Mutating a nanobody against a HEAT repeat protein

The starting design is a 117-residue nanobody that lays its CDR3 loop across the helices of a HEAT repeat domain-containing protein from Burkholderiales, while its framework meets the target's C-terminal tail. All structures here are predictions, and every verdict on binding is computed from them rather than measured.

Target: MTRMDEPKDVAELCAELDDSPTDETRLPLLIELLNLDGHERHEDIVFDLGLLGNPAAIPAIARAVTACFPYMDRWGNRHEFQRKCAYALARIGTPESRAVLEYLARHEDIYLRKCGEEGLSHWPLPFIKR

Starting design: EVQLVESGGGLVQPGGSLRLSCVGSGRLGSSDVVGWYRQAPGQEPEFLARIGSGSRALYADSVKGRFTISRDLAKSTVYLQMDYLKPEDTAVYYCNAILYDSFGEAWGQGTQVTVSS

Structure prediction before any mutation:
Amino acid sequence: MTRMDEPKDVAELCAELDDSPTDETRLPLLIELLNLDGHERHEDIVFDLGLLGNPAAIPAIARAVTACFPYMDRWGNRHEFQRKCAYALARIGTPESRAVLEYLARHEDIYLRKCGEEGLSHWPLPFIKR
Amino acid sequence: EVQLVESGGGLVQPGGSLRLSCVGSGRLGSSDVVGWYRQAPGQEPEFLARIGSGSRALYADSVKGRFTISRDLAKSTVYLQMDYLKPEDTAVYYCNAILYDSFGEAWGQGTQVTVSS
Repeated sequence: MTRMDEPKDVAELCAELDDSPTDETRLPLLIELLNLDGHERHEDIVFDLGLLGNPAAIPAIARAVTACFPYMDRWGNRHEFQRKCAYALARIGTPESRAVLEYLARHEDIYLRKCGEEGLSHWPLPFIKR
Repeated sequence: EVQLVESGGGLVQPGGSLRLSCVGSGRLGSSDVVGWYRQAPGQEPEFLARIGSGSRALYADSVKGRFTISRDLAKSTVYLQMDYLKPEDTAVYYCNAILYDSFGEAWGQGTQVTVSS
């Protein structure tokens, strides 16, 4: 099946992600999907971004951690997603990811503050080393 | 807390195969991610493969087509099937679990794989 040269919709991006065999091809899809509505994979995506550990994901995670995705209110997993964003930042483990965690730890929202504090207490959480 | 134990390493000739196992002492759930890494003396650790939610597997380019990761959730066990082994695959192989609902991670102590004639 031949795809058009136009931006793909969310369902096509999800399918492309599932078919992607390498970190190189997965990373940009994960970053793009993290801030898109129309799917329910945000926790899985941000968990994967932490596993990949690439600092290119940091701006997307920083935006997504305060974003509203309506299904999360229905499922009650908004705070778990926020916590997983902090996990991912701690696993990326760069000065830039730490700066986002510090911003969260000073946030007026009590749950974002707790996520930032927890992330800082584990930073850096290197995926490859203990 | 989960502890991981690798097994299945050993000495094998080039072109041969090995199957590594990683067994968790606690339950590893379907959303937990288990991966395999290796480290040769004097080199940085190298990611090889991981298996996560939906049994989705991801492979490093260096082993794609030769290594296959799989898991048995009932046994809390993850496998790495390694085919067409080369001398450059010689290393200590580690499994790692990244727990979906916590900051915790677990590492095994490693199993030696040696590929030589």

Numbering runs sequentially along each chain, without an antibody scheme. In CDR3, Ile98 and Tyr100 rest on target Phe47, Asp101 pairs with target Lys84, and Phe103 lies against target Tyr87. Val33 in CDR1 and Arg50 in CDR2 touch target Leu51. Framework residues Tyr37, Pro45 and Trp107 meet the tail around target Phe127 and Ile128.

Every mutation is in the binder, and each variant is compared with the reference, the best design so far.

Q: Is Tyr100Ser, in CDR3, predicted to bind better or worse than the reference?

A: Far worse. Tyrosine hydrogen-bonds to target Asp44 and packs against Phe47 and Lys84. With serine, the binder cannot be placed reliably. A hydroxyl on so short a side chain probably cannot replace the ring's reach and surface.

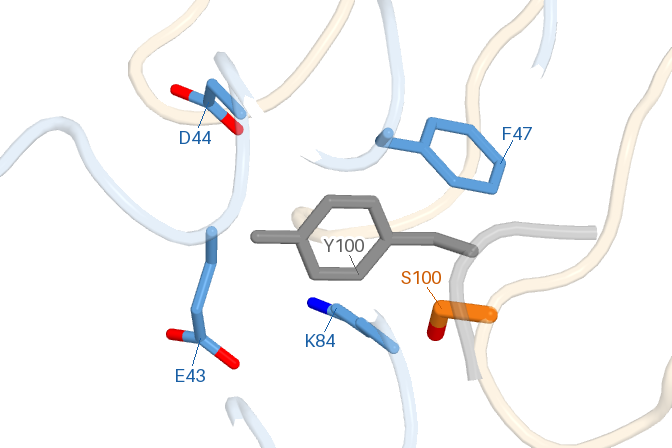
Tyr100Ser beside target Glu43, Asp44, Phe47 and Lys84, with the old side chain gray, the new one orange and target residues blue. These views use one predicted model apiece and draw its polar contacts as dashes; a bond that most other predictions lack is treated as absent in the text.

Q: Does Leu58Glu, in CDR2, improve predicted binding?

A: No, it is roughly neutral. Leucine only grazes target Pro21 and Asp23. Glutamate brings a like charge near Asp23, while binder Tyr100 gains a hydrogen bond to the backbone of target Asp44. The position seems peripheral, and leucine stays.

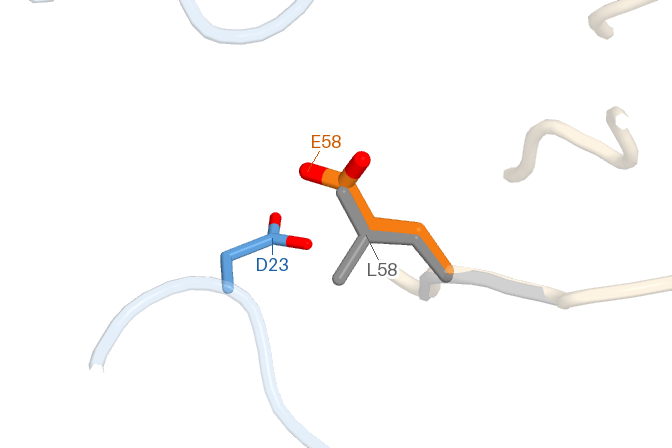
Leu58Glu near target Asp23, with the old binder laid onto the new pose.

Q: Does Ile98Leu, in CDR3, disrupt the modelled association with the target?

A: Yes, it is disrupted. Isoleucine nestles among target Phe47, Leu51, Arg91 and Phe127, whereas leucine leaves the pose uncertain. The two are equally large and similarly greasy, so the position of the branch probably matters.

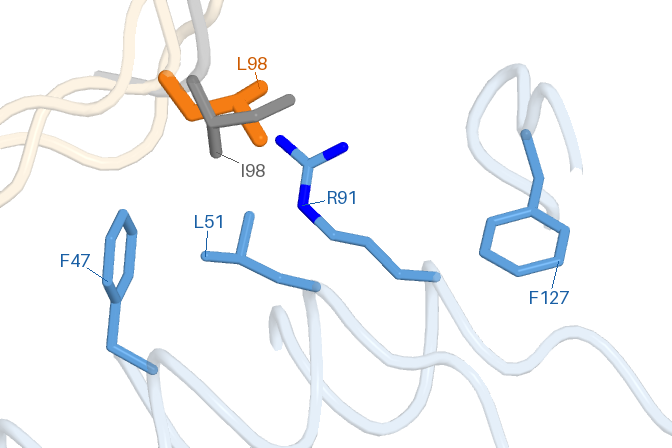
Ile98Leu among target Phe47, Leu51, Arg91 and Phe127.

Q: Would Leu99Ile, in CDR3, be expected to disrupt binding?

A: Yes, severely. Leucine merely brushes target Phe47, yet isoleucine gives no dependable pose. The contacts do not explain this; branching closer to the backbone may disturb the loop's shape.

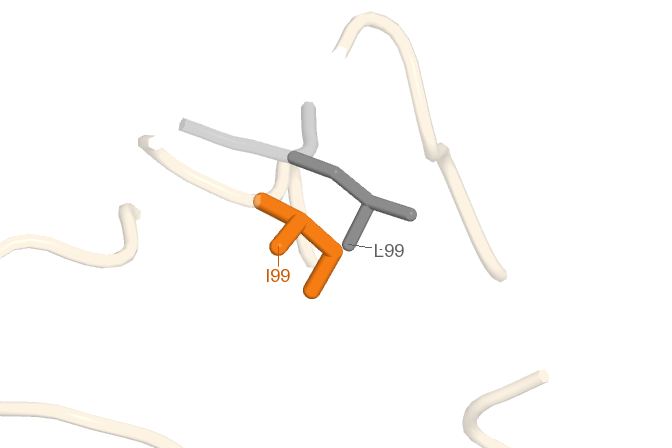
Leu99Ile, with no target residue close enough to draw.

Q: Which direction does predicted binding move with Tyr100Glu?

A: Sharply downward, with no trustworthy pose. Glutamate might in principle pair with target Lys84, but it lacks a ring to cover target Phe47 and would bring negative charge toward Asp44, tyrosine's hydrogen-bond partner.

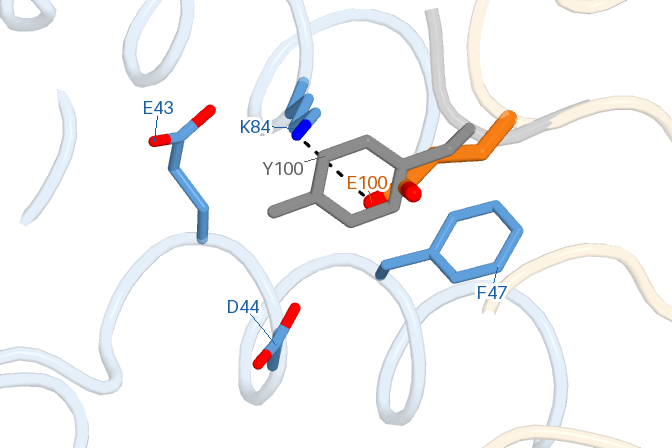
Tyr100Glu beside target Glu43, Asp44, Phe47 and Lys84.

Q: Does Tyr100Ala leave predicted binding better or worse than the reference?

A: Far worse, and the placement is again uncertain. A methyl group can neither hydrogen-bond to target Asp44 nor span Phe47 and Lys84. Alanine adds no charge, so losing tyrosine appears costly in itself.

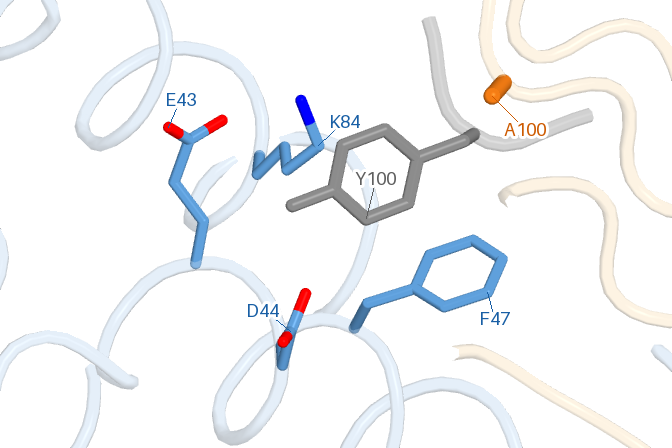
Tyr100Ala laid onto the earlier design's pose, beside target Glu43, Asp44, Phe47 and Lys84.

Q: Does Gly104Lys, in CDR3, improve binding in the model?

A: No, it makes it worse. Glycine has only a glancing contact with target Arg91, and the lysine variant has no reliable pose. The loop may need glycine's flexibility, or a positive charge may be unwelcome near Arg91.

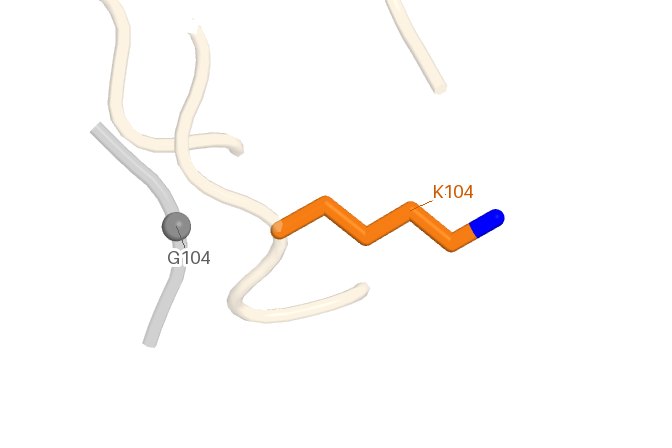
Gly104Lys, with no target residue near enough to show.

Q: Does Arg56Asp, in CDR2, disrupt the predicted association?

A: Yes, it does. Arginine packs against target Arg26 despite their like charges. Aspartate looks complementary on paper, yet the binder's position becomes doubtful. The long side chain's packing may be worth more than the repulsion costs.

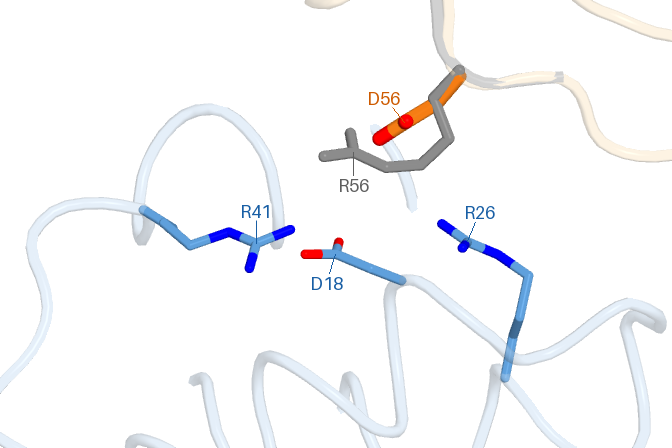
Arg56Asp laid onto the earlier design's pose, near target Asp18, Arg26 and Arg41.

Q: Would Phe103Leu, in CDR3, disrupt modelled binding?

A: No, it enhances it. Phenylalanine packs on target Tyr87 and Glu118, with a backbone hydrogen bond to Tyr87. Leucine gives up that bond and Glu118, but settles among target Phe47, Arg83, Lys84 and Tyr87. Binder Ser102 also gains a backbone hydrogen bond to target Arg83. The smaller side chain seems to fit better between the helices, and this variant becomes the reference.

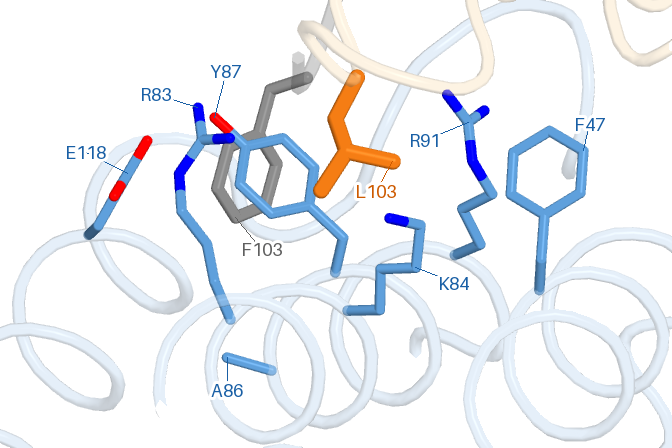
Phe103Leu with target Phe47, Arg83, Lys84, Tyr87, Arg91 and Glu118 among the residues drawn.

Q: Which way does computed binding move with Leu103Glu?

A: It stays about flat. Glutamate keeps leucine's packing on target Phe47 and Tyr87 and forms salt bridges with Lys84 and Arg91. It loses the Arg83 contact, and binder Ile98 no longer packs on target Arg91. The charge pairs apparently offset the lost packing, and leucine is kept.

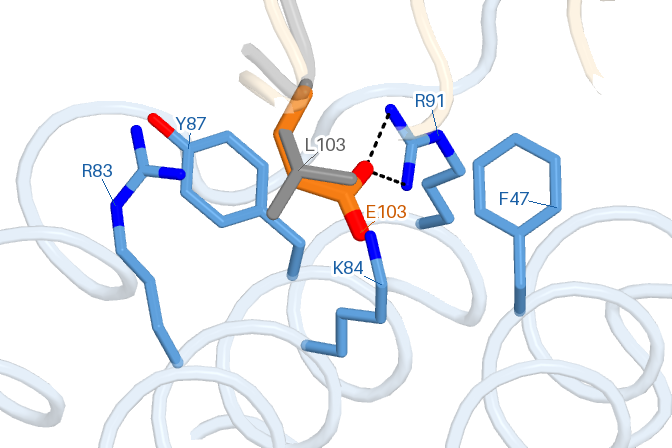
Leu103Glu among target Phe47, Arg83, Lys84, Tyr87 and Arg91.

Q: Is Ser53Arg, in CDR2, expected to bind better or worse than the reference?

A: Better. Serine makes no consistent contact. Arginine reaches the target, packs on Asp44 and Phe47, and forms salt bridges with Asp44 and Asp48, acids one helical turn apart. Arg53 joins Leu103 in the reference.

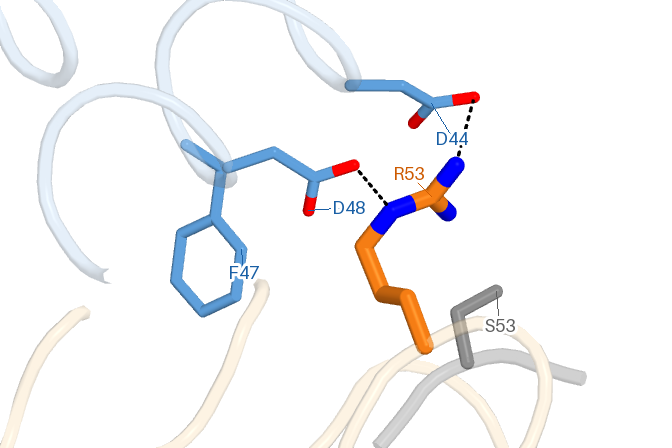
Ser53Arg beside target Asp44, Phe47 and Asp48.

Q: Does Gly52Phe, in CDR2, improve predicted binding?

A: No, it worsens it. Glycine has no regular partner. The new ring packs on target Leu51, as does binder Ile98, but binder Arg50 loses its hold on Leu51 and binder Tyr37 comes off target Phe127. The added bulk seems to displace its neighbors.

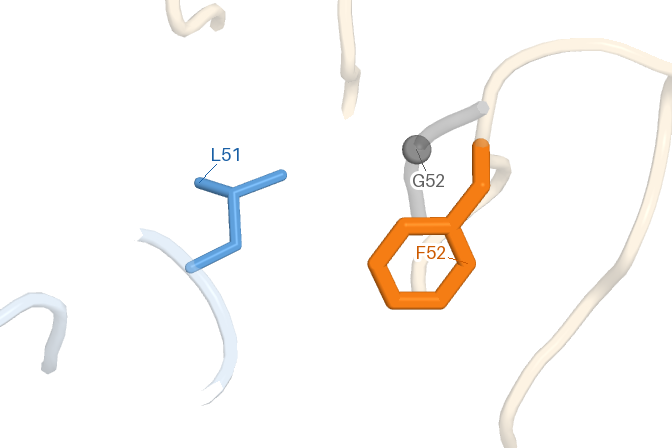
Gly52Phe next to target Leu51.

Q: Does Arg53Tyr disrupt the computed association?

A: Yes, association weakens. Arginine's salt bridges to target Asp44 and Asp48 disappear along with its packing, and tyrosine only skims target Arg41. A large side chain without the charge appears insufficient here.

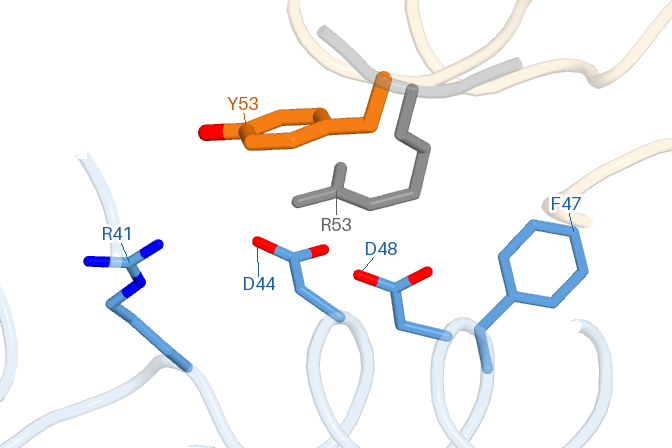
Arg53Tyr near target Arg41, Asp44, Phe47 and Asp48.

Q: Would Tyr100Asn be predicted to disrupt binding?

A: Yes, badly. In the current reference, tyrosine hydrogen-bonds to both the side chain and backbone of target Asp44 and packs on Asp44, Phe47 and Lys84. Asparagine yields no settled pose. Like the earlier replacements, it lacks the ring, which polarity apparently cannot make up for.

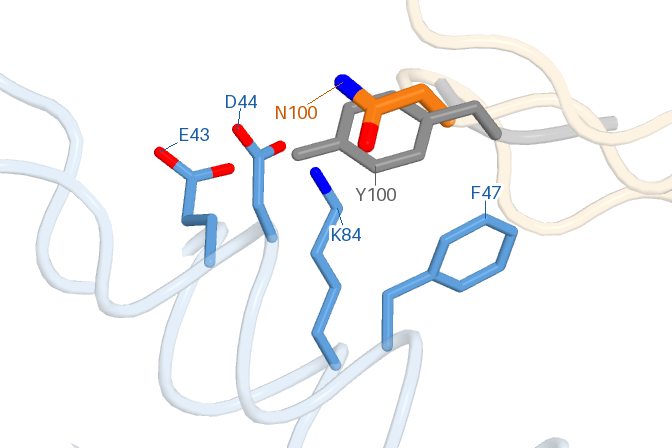
Tyr100Asn beside target Glu43, Asp44, Phe47 and Lys84.

Q: Which direction does modelled binding take with Leu103Tyr?

A: Downward. Tyrosine keeps target Phe47 and Tyr87 but drops leucine's packing on Arg83 and Lys84. Elsewhere, binder Arg53 gains a hydrogen bond, Ile98 gains packing and Arg50 loses a hydrogen bond. Both aromatic residues trail leucine, suggesting that a ring fits this site less well.

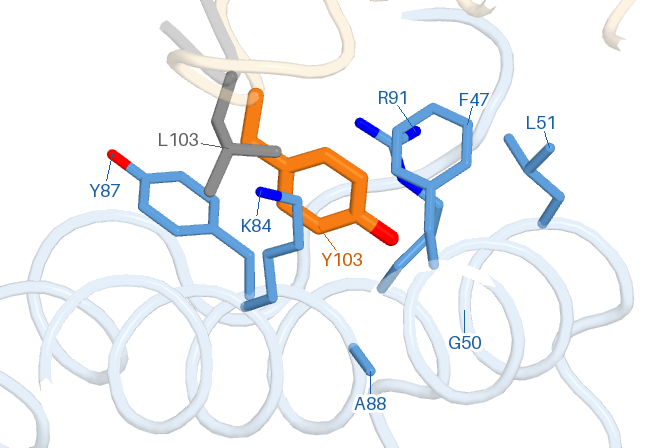
Leu103Tyr with target Phe47, Leu51, Lys84, Tyr87 and Arg91 among the residues drawn.

Q: Does Ile98Glu leave the binder better or worse off in the prediction?

A: Far worse. Isoleucine packs on target Phe47, Arg91 and Phe127, and with glutamate no convincing pose emerges. Even with Arg91 nearby, a charge between two aromatic rings is probably costly, and isoleucine's shape is lost too.

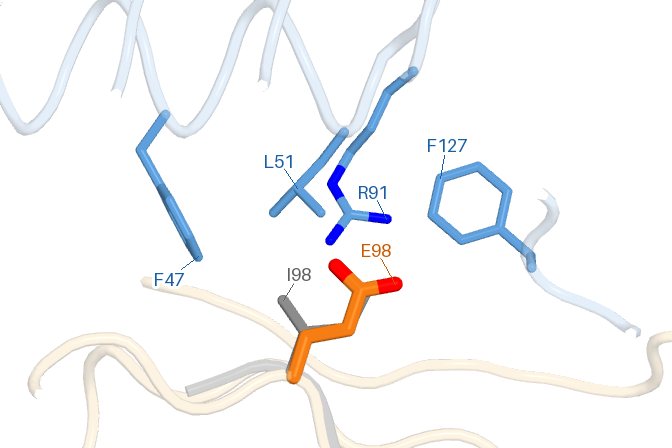
Ile98Glu laid onto the earlier design's pose, among target Phe47, Leu51, Arg91 and Phe127.

Q: Does Arg53His improve computed binding?

A: No, it makes it worse. Histidine, shorter and mostly uncharged at neutral pH, scarcely reaches target Asp44 and Asp48, where arginine forms salt bridges. Binder Arg56 also loses a hydrogen bond to the backbone of target Pro21.

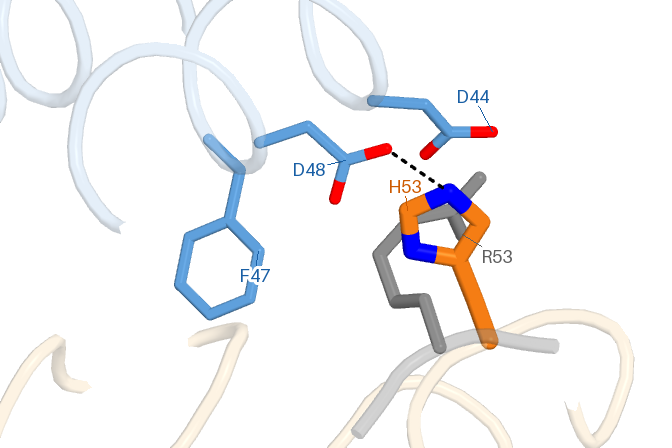
Arg53His beside target Asp44, Phe47 and Asp48.

Q: Does Arg50Ala, in CDR2, disrupt the predicted association?

A: No, it strongly promotes it. Arginine packs on target Leu51 and hydrogen-bonds to its backbone, whereas alanine packs on target Phe127. Binder Tyr37 trades its packing on Phe127 for packing and a backbone hydrogen bond at target Lys129, and the binder's own Phe47 meets target Ile128. Removing the long side chain seems to let the tail settle against the framework. Ala50 is carried forward.

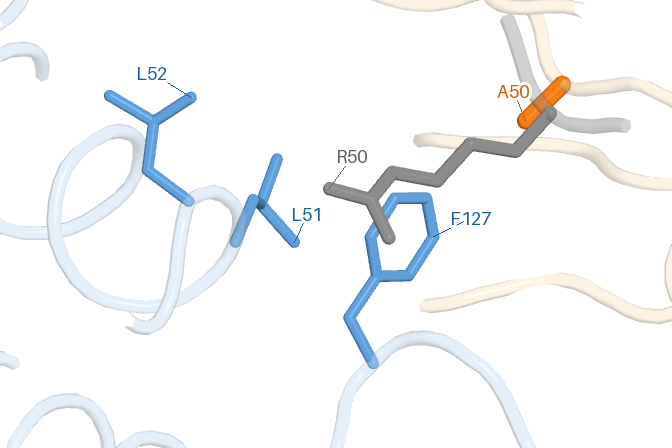
Arg50Ala near target Leu51, Leu52 and Phe127.

The best design is Arg50Ala + Ser53Arg + Phe103Leu, predicted to bind far better than the start, with a confidently modelled interface.

Final design: EVQLVESGGGLVQPGGSLRLSCVGSGRLGSSDVVGWYRQAPGQEPEFLAAIGRGSRALYADSVKGRFTISRDLAKSTVYLQMDYLKPEDTAVYYCNAILYDSLGEAWGQGTQVTVSS

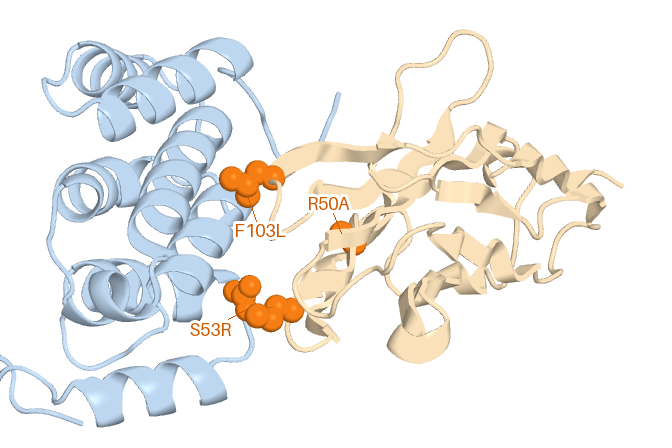
The final complex, with the target pale blue, the binder pale orange and side chains that differ from the start as orange spheres.

The predictions favor a binder that surrounds target Phe47 with shaped side chains: isoleucine at 98, tyrosine at 100 reaching target Asp44 and Lys84, and leucine at 103 against target Tyr87. Glutamate serves about equally at 103, where it finds basic partners. The target's Asp44 and Asp48 call for a long, positive side chain, arginine at 53. Its tail, from Phe127 to Arg130, is best received by the framework with a small alanine at 50.

The predictions argue against replacing Tyr100 with smaller or acidic residues, rings at 53 or 103, and large side chains in place of Gly52 or Gly104. They also discourage swapping isoleucine and leucine at 98 or 99, putting an acid at 98, or reversing the charge of Arg56 simply because it sits beside a target arginine.